# Nanobody replacements against a Bacillota antirepressor C-terminal domain-containing protein

Target, the antirepressor protein C-terminal domain-containing protein from Bacillota: MNDVLNVTATQIDDMKHCIGFAIQRVKRGKYKAYRNRYIASDDNRGWDDLVSKGLARKQSFKNGSGENPQLYYLSEEGFRFLGGLLEVKITEMD

Starting nanobody, numbered sequentially along the chain: QVQLVESGGGLVQAGGSLRLSCAASGSIFDDNFVGWYRQAPGKQRELVAAIIKGDKIEYADSVKGRFTLSRDNAKNTVYLQMNSLKPEDTAVYYCNVIHVREYWGQGTQVTVSS

Modelled complex:
């Protein structure tokens, strides 16, 4: 909890985009996420900060040509954190 | 909710081939990250091959040219064709999918004898 207040507005927007959040898709206080991914062309400072705080995870596809694409996605704690901020319950779409 | 089942592992001589399958209980491969990882005894789990969104496929350098990842969306299955197998390919191979939550299969053993 110590770093919860240090998440920036940009990071919140990125988390929302990661799961496809749109206010018009919230029904009865619930948002059913249909994706959980953010693909970056390299290490991403904002997302790495979220990873260090336990709100996101990453997987690397570094290849032999020097490219370093990264997949970021929210952890369970990331879903709870974002849901608390947005005042919605975030669940997985069937 | 979603279950992943790997199959196709076994014992094979060096130079041989195996095809691993990862079948899902739902249609989750179409637009999601799907990856094969492996873990040899005493080593860290490592990426072998992955389908990133669409048809973009990435391979670890150690398997490029020998392994081919493919997808059959009608069967909700991904395959890892492993050719020219080497003893260093010996590991437990795991299927991984990131839909909204992360899913892992139970693993299938591949053993390559010299």
């Amino acid at each position: 909890m110590n770093d919860v207040l240090n998440v920036t507005a940009t990071q919140i927007d990125d988390m929302k985009h990661c799961i496809g959040f749109a206010i018009q898709r919230v029904k009865r206080g619930k948002y059913k996420a249909y994706r959980n991914r953010y693909i970056a062309s390299d290490d991403n400072r904002g997302w790495d900060d979220l990873v260090s705080k336990g709100l996101a995870r990453k997987q690397s596809f570094k290849n032999g040509s020097g490219e370093n694409p990264q997949l970021y996605y929210l952890s369970e704690e990331g879903f709870r954190f974002l849901g608390g901020l947005l005042e919605v319950k975030i669940t997985e779409m069937d | 909710q979603v279950q992943l089942v790997e199959s196709g592992g076994g014992l094979v001589q060096a130079g041989g081939s195996l095809r691993l399958s990862c079948a899902a209980s739902g249609s989750i491969f179409d637009d999601n990250f799907v990856g094969w990882y492996r873990q040899a005894p005493g080593k860290q789990r490592e990426l072998v091959a992955a389908i990133i969104k669409g048809d973009k496929i990435e391979y670890a350098d150690s398997v490029k040219g020998r392994f081919t990842l493919s997808r059959d969306n009608a069967k909700n299955t991904v395959y890892l064709q492993m050719n020219s197998l080497k003893p260093e390919d010996t590991a437990v191979y795991y299927c991984n999918v990131i839909h909204v939550r992360e899913y892992w299969g139970q693993g299938t053993q591949v053993t390559v004898s010299s």

Every structure and binding effect described here was computed, not measured.

## F33S/V100I

Predicted engagement of the target by the F33S/V100I mutant waned relative to the starting design. Binder Phe33, in CDR1, had rested against target Phe61 and Leu71, while Val100, in CDR3, had nestled among target residues 33–36, Phe79 and Glu92. Serine offers much less nonpolar surface and isoleucine adds bulk, but no reliable pose emerged to show which mattered.

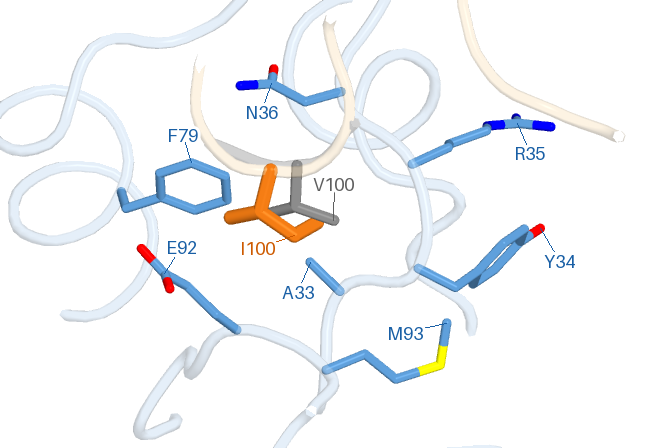
V100I near target Ala33, Asn36, Phe79 and Glu92, with the old side chain gray, the new one orange and target residues blue. In every panel, a dashed line is a polar contact in that particular model; the text follows the consensus of the predictions, so the two can differ.

## D31Y/V100H

Introducing D31Y/V100H sharply lowered predicted affinity, and the mutant could not be placed reliably. Tyrosine could not keep the salt bridge from CDR1's Asp31 to target Arg37, and histidine's polar ring may have suited the spot beside target Phe79 poorly.

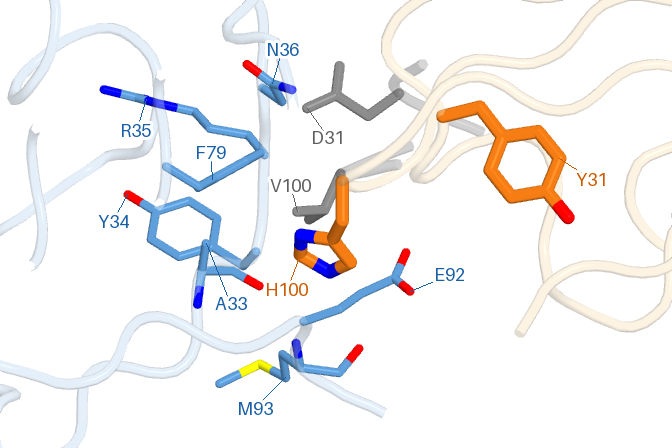
V100H and D31Y, overlaid on the earlier pose, with target Tyr34, Arg35 and Phe79.

## I52N/E102D

The binder bearing I52N/E102D was predicted to stick far less well than the best design so far. Ile52, in CDR2, had covered target Ile39 and Phe61, a greasy surface for asparagine. Glu102, in CDR3, had formed a salt bridge with target Arg57 and hydrogen bonds with target Gln59 and Tyr73. Aspartate may have been too short to reach them, though the pose was unresolved.

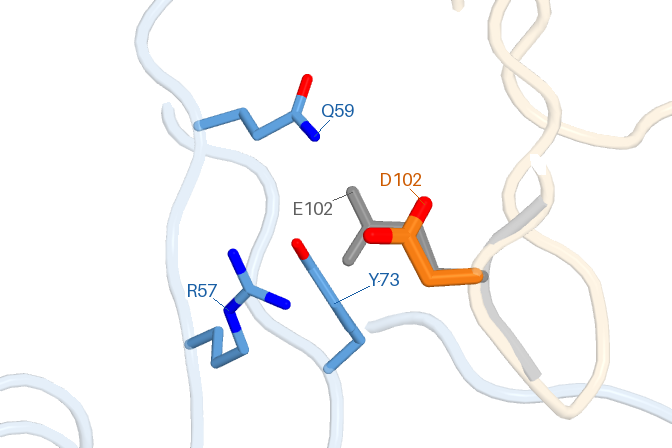
E102D, overlaid on the earlier pose, with target Arg57, Gln59 and Tyr73.

## E58L/Y103F

Modelled engagement weakened with E58L/Y103F. Leucine removed a CDR2 charge that had sat near the like-charged target Glu67, while phenylalanine removed the hydroxyl through which CDR3's Tyr103 could hydrogen-bond to target Glu92. That loss may have outweighed any relief from repulsion, but there was no dependable pose to check.

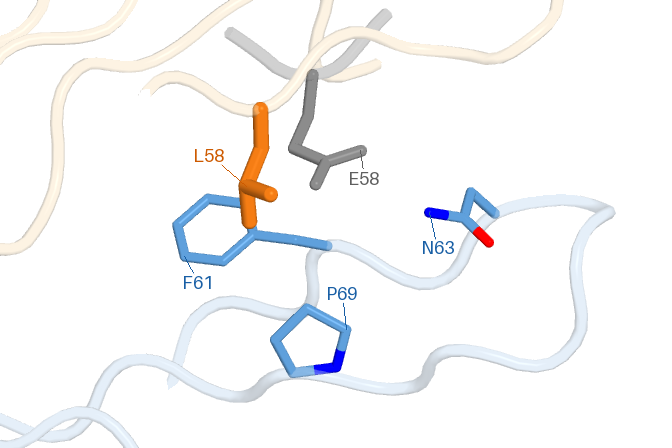
E58L beside target Phe61, Asn63 and Pro69.

## F33Y/I98V

Introducing F33Y/I98V reduced the computed affinity. Tyrosine added a hydroxyl to the ring that had met target Phe61 and Leu71, and valine shortened CDR3's Ile98, which had leaned on target Tyr73. Both changes were small, yet the binding geometry became uncertain.

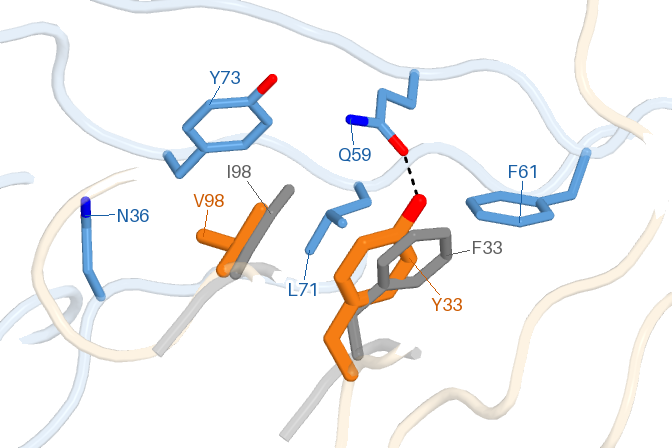
F33Y and I98V with target Phe61, Leu71 and Tyr73.

## F33Y/I98M

With F33Y/I98M, the binder was expected to hold on much more weakly than the best design so far, again without a trustworthy pose. Only position 98 differed from the previous mutant, so alongside Tyr33, methionine fared worse than valine. A compact, branched side chain may fit better against target Tyr73.

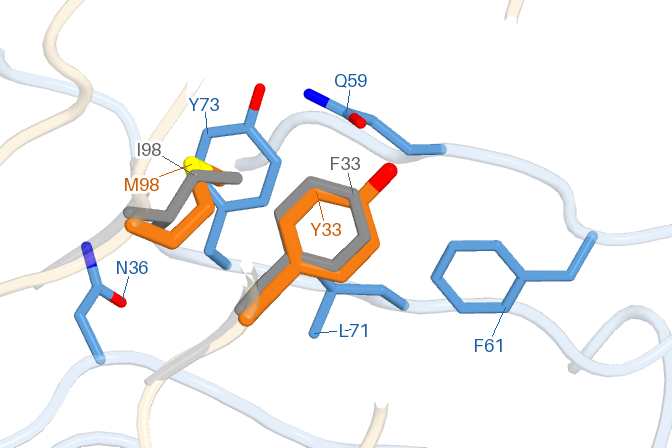
I98M and F33Y, overlaid on the earlier pose, with target Phe61, Leu71 and Tyr73.

## A50E/K53Q

Predicted engagement fell steeply for A50E/K53Q. In CDR2, Ala50 had only grazed target Phe61, and Lys53 had only brushed target Ile39. Such light contacts explained little, and the mutant's placement was unclear, though a glutamate beside an aromatic ring could have been costly to bury.

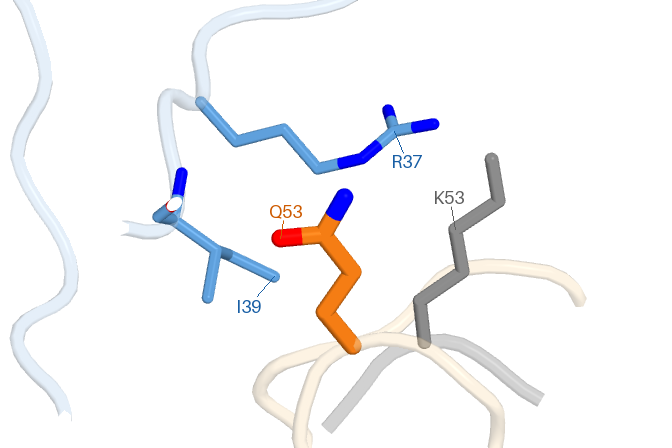
K53Q, overlaid on the earlier pose, with target Arg37 and Ile39.

## E58I/V100L

Introducing E58I/V100L raised predicted affinity, making this the best design so far. Ile58 packed against target Phe61, where the glutamate had carried a charge close to target Glu67. Leu100 kept valine's contacts with target Phe79 and Glu92 but gave up those with target residues 33–36.

Elsewhere, binder Asn32 gained hydrogen bonds to the backbone of target Tyr34 and Asn36, and binder Lys53 settled against target Ile39. Two hydrogen bonds disappeared, from binder His99 to target Asn36 and from binder Glu102 to target Gln59. Trading repulsion for nonpolar contact plausibly helped, but neither replacement was tested alone.

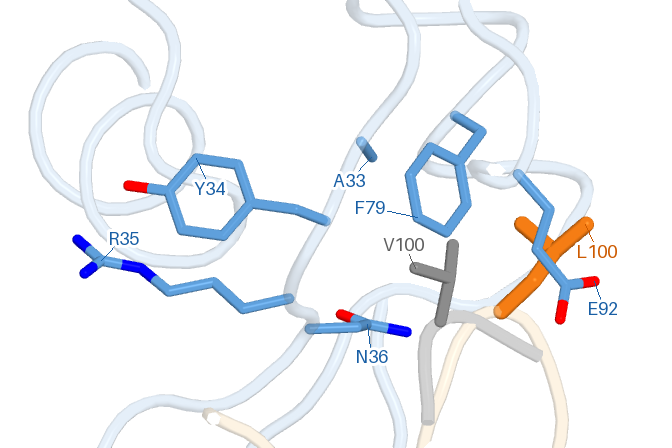
V100L among target Ala33, Tyr34, Arg35, Asn36, Phe79 and Glu92.

## F33N/L100M

The binder carrying F33N/L100M was modelled as sticking less well than the best design so far. Asn33 still touched target Phe61 and Leu71, though with a small polar group in place of a ring. Met100 reached target residues 33–36 but left Phe79.

Binder Asp31 lost salt bridges to target Arg35 and Arg37, and binder Asn32 lost its bond to target Tyr34. New CDR2 contacts, including a salt bridge from Lys56 to target Glu67, apparently did not compensate.

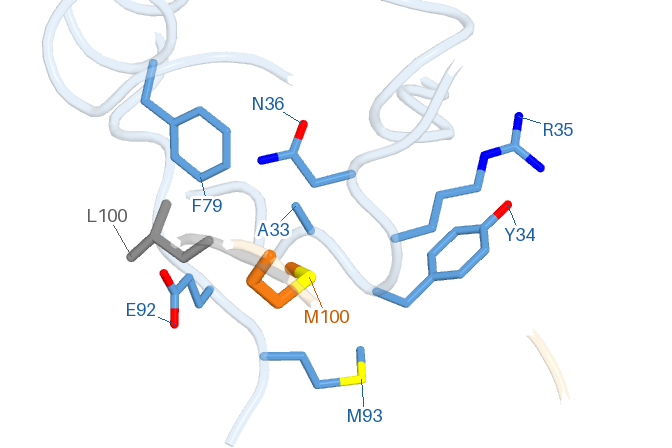
L100M near target Ala33, Asn36, Phe79 and Glu92.

## F29N/I52F

Computed engagement intensified greatly with F29N/I52F, which became the best design so far. In CDR1, Phe29 had made no steady contact, whereas Asn29 hydrogen-bonded to the backbone of target Tyr34. Phe52 kept isoleucine's contacts with target Ile39 and Phe61 and extended to Pro69. An amide suits exposed backbone and a broad ring suits a nonpolar patch, so either could have contributed.

Binder His99 also regained its backbone bond to target Asn36 and touched Met93. The losses included binder Asn32's bond to target Asn36 and binder Ile58's contact with target Phe61.

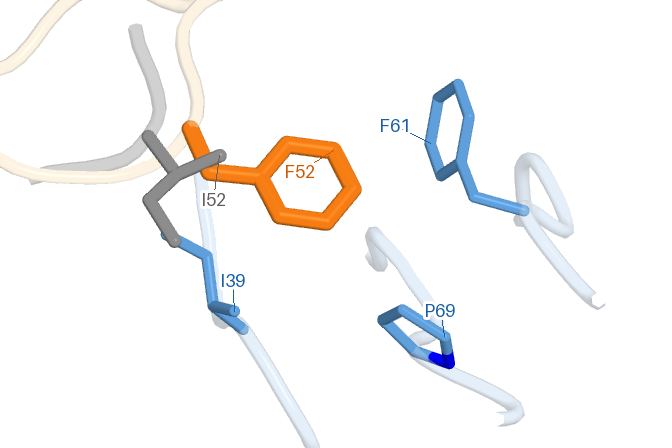
I52F against target Ile39, Phe61 and Pro69.

## F33L/Y103G

Introducing F33L/Y103G cut the expected affinity severely and left no credible pose. Leucine kept position 33 nonpolar but lacked the flat ring that had met target Phe61 and Leu71. Glycine removed both the hydrogen bond and the packing that Tyr103 had provided at target Glu92, and may have loosened CDR3.

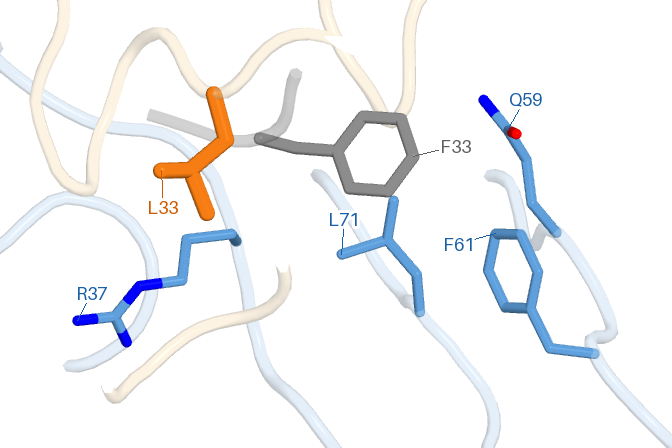
F33L, overlaid on the earlier pose, with target Phe61 and Leu71.

## F52G/Y103G

The F52G/Y103G binder was predicted to adhere far more poorly than the best design so far. Two aromatic side chains vanished, one from target Ile39, Phe61 and Pro69, the other from target Glu92, and no convincing pose formed. Y103G was shared with the previous mutant, but its own cost was never isolated.

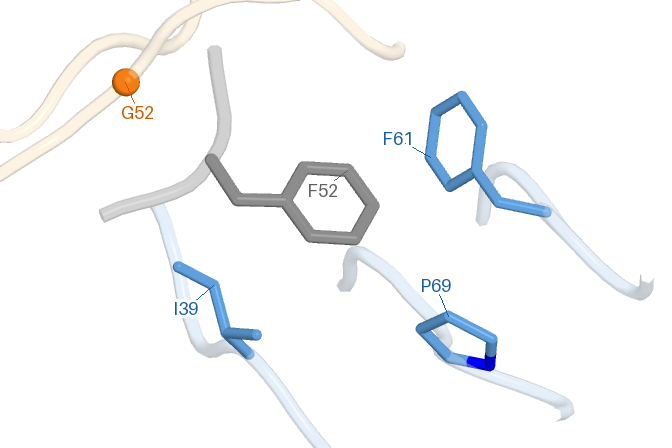
F52G, overlaid on the earlier pose, with target Ile39, Phe61 and Pro69.

## K53S/H99R

Predicted engagement strengthened with K53S/H99R, and this mutant took over as the best design so far. Ser53 touched target Arg37, whereas lysine had lain against target Ile39. Arg99 kept the backbone bond to target Asn36, turned histidine's hydrogen bond with target Glu92 into a salt bridge, and bonded to the backbone of target Met93.

Binder Ile98 lost a contact with target Asn36. The gain may have come from pairing a positive charge with target Glu92, from removing one near target Arg37, or both.

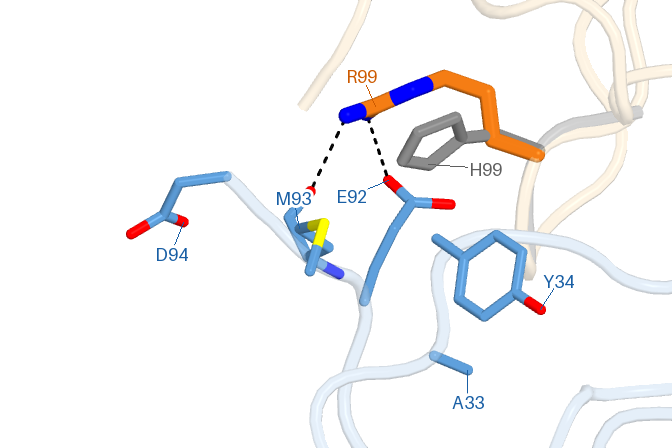
H99R beside target Glu92, Met93 and Asp94.

## D31Y/F52D

Introducing D31Y/F52D lowered modelled affinity drastically. Asp31 had packed against target Tyr34 and Arg35 and held Arg37 through a salt bridge and a backbone hydrogen bond. The pair removed a charge from that basic loop and added one facing the nonpolar target Ile39 and Phe61. Both look like chemical mismatches, though the new contacts could not be established.

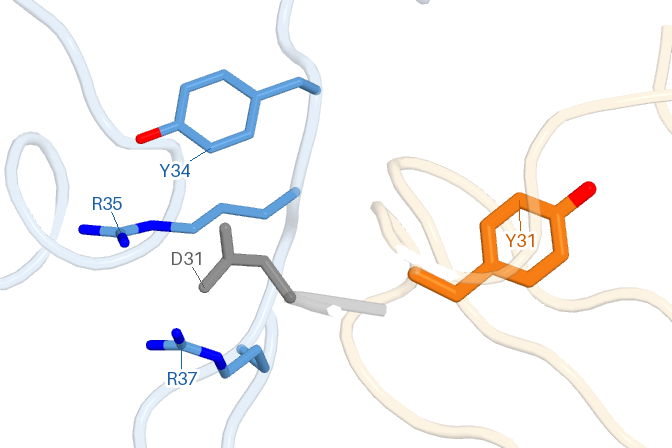
D31Y, overlaid on the earlier pose, with target Tyr34, Arg35 and Arg37.

## D31Q/L100H

Bearing D31Q/L100H, the binder was expected to stick much less well than the best design so far. Gln31 hydrogen-bonded to target Arg35 and Arg37 but could not form the salt bridge. Leu100 had by then been packing against target Ala33, Asn36, Phe79, Ile90, Thr91 and Glu92. His100 kept the backbone bonds to target Asn36 and Glu92 but lost the packing against Asn36 and Ile90.

Much of the interface survived, suggesting that charge at 31, nonpolar character at 100, or both mattered more than merely making contact.

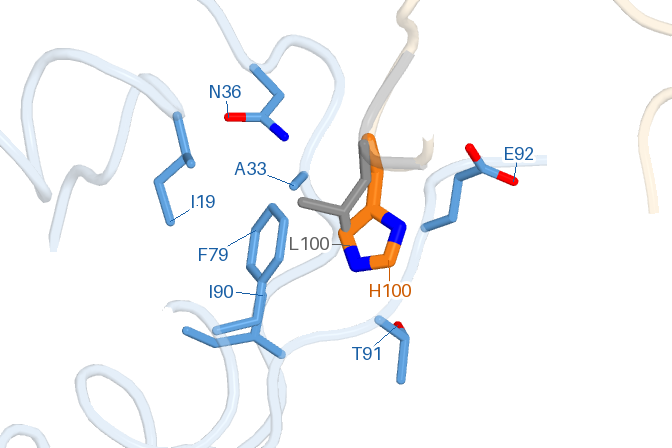
L100H among target Ala33, Phe79, Ile90, Thr91 and Glu92.

## I98W/L100H

Computed engagement dropped heavily for I98W/L100H, with no dependable pose. Tryptophan may have been too bulky where Ile98 had met target Tyr73, and histidine again put a polar ring where leucine had touched target Phe79 and Ile90.

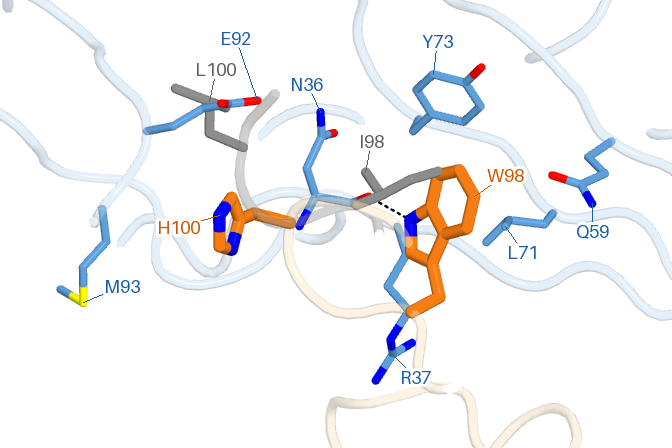
L100H and I98W with target Asn36, Tyr73 and Glu92.

## R99H/L100V

Introducing R99H/L100V, which restored two starting residues, lowered predicted affinity. His99 hydrogen-bonded to target Glu92 but lacked arginine's salt bridge and its bond to target Met93. Val100 touched target Tyr34 and Arg35 but no longer reached Ile90 or Thr91. Binder Arg101 stopped sitting close to the like-charged target Arg80, which apparently did not offset these losses.

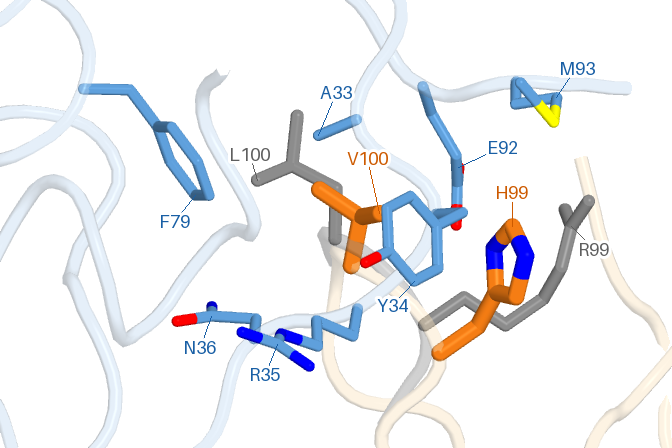
L100V and R99H with target Tyr34, Phe79, Glu92 and Met93.

## F33W/Y103P

The binder with F33W/Y103P was predicted to hold the target far less well than the best design so far, and its position was undetermined. Tryptophan may have crowded target Phe61 and Leu71. Proline could not reproduce Tyr103's hydrogen bond to target Glu92 and may have distorted the end of CDR3.

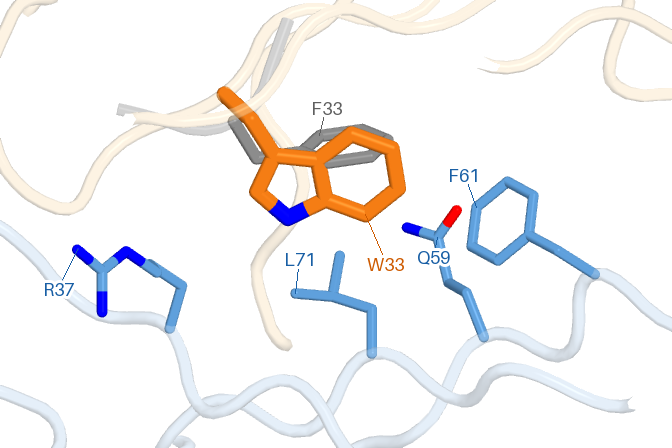
F33W, overlaid on the earlier pose, with target Phe61 and Leu71.

## R99L/L100M

Modelled engagement waned with R99L/L100M. Leu99 still packed against target Glu92 but lost the salt bridge and the bond to target Met93. Met100 kept target Phe79, Ile90, Thr91 and Glu92 while letting go of Ala33 and Asn36. Binder Arg101 again moved clear of target Arg80, but the weaker hold across target Asn36 and Glu92 probably counted for more.

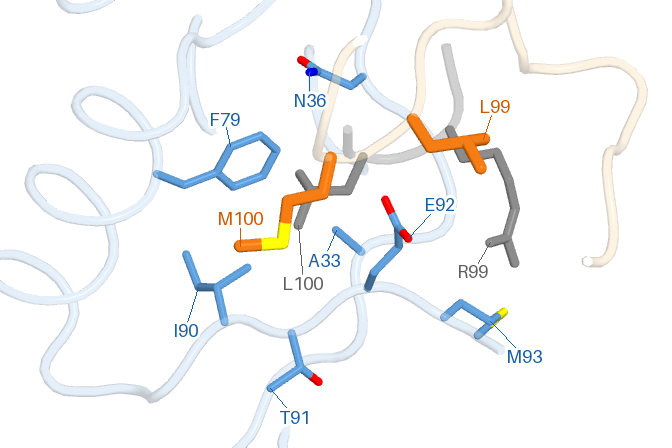
L100M and R99L with target Ala33, Asn36, Phe79 and Glu92.

## What this target wants from a binder

The best design overall carried F29N/I52F/K53S/E58I/H99R/V100L. It was predicted to bind far better than the start, with a confidently modelled interface.

Final sequence: QVQLVESGGGLVQAGGSLRLSCAASGSINDDNFVGWYRQAPGKQRELVAAIFSGDKIIYADSVKGRFTLSRDNAKNTVYLQMNSLKPEDTAVYYCNVIRLREYWGQGTQVTVSS

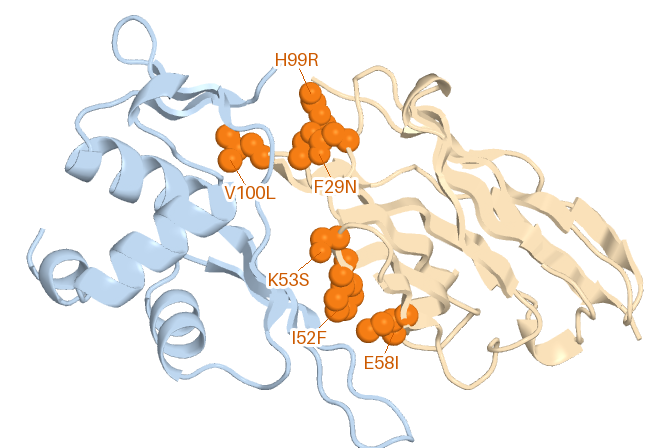
The whole final complex, with the target pale blue, the binder pale orange and side chains that differ from the start as orange spheres.

Replacements always came in pairs, so preferences at single positions are inferences. The predictions favored nonpolar cover for the target's Ile39, Phe61, Pro69 and Leu71, supplied by binder Phe33, Phe52, Ile58 and framework Leu47. Along the target's Tyr34–Arg37 loop, they favored an acidic binder Asp31, backbone-bonding amides at Asn29 and Asn32, and a small, neutral Ser53.

In CDR3, they favored a branched Ile98 against target Tyr73 and a nonpolar Leu100 reaching target Phe79 and Ile90. Binder Arg99 and Tyr103 held target Glu92, while binder Arg101 and Glu102 paired with target Glu76 and Arg57, respectively. Framework Tyr37 and Asp61 added hydrogen bonds to target Gln59 and Gly64.

The predictions disfavored every mutant that replaced binder Asp31, Phe33, Ile98, Glu102 or Tyr103, even conservatively. They also argued against histidine or methionine at binder position 100, and against charged, polar or missing side chains facing target Ile39 and Phe61.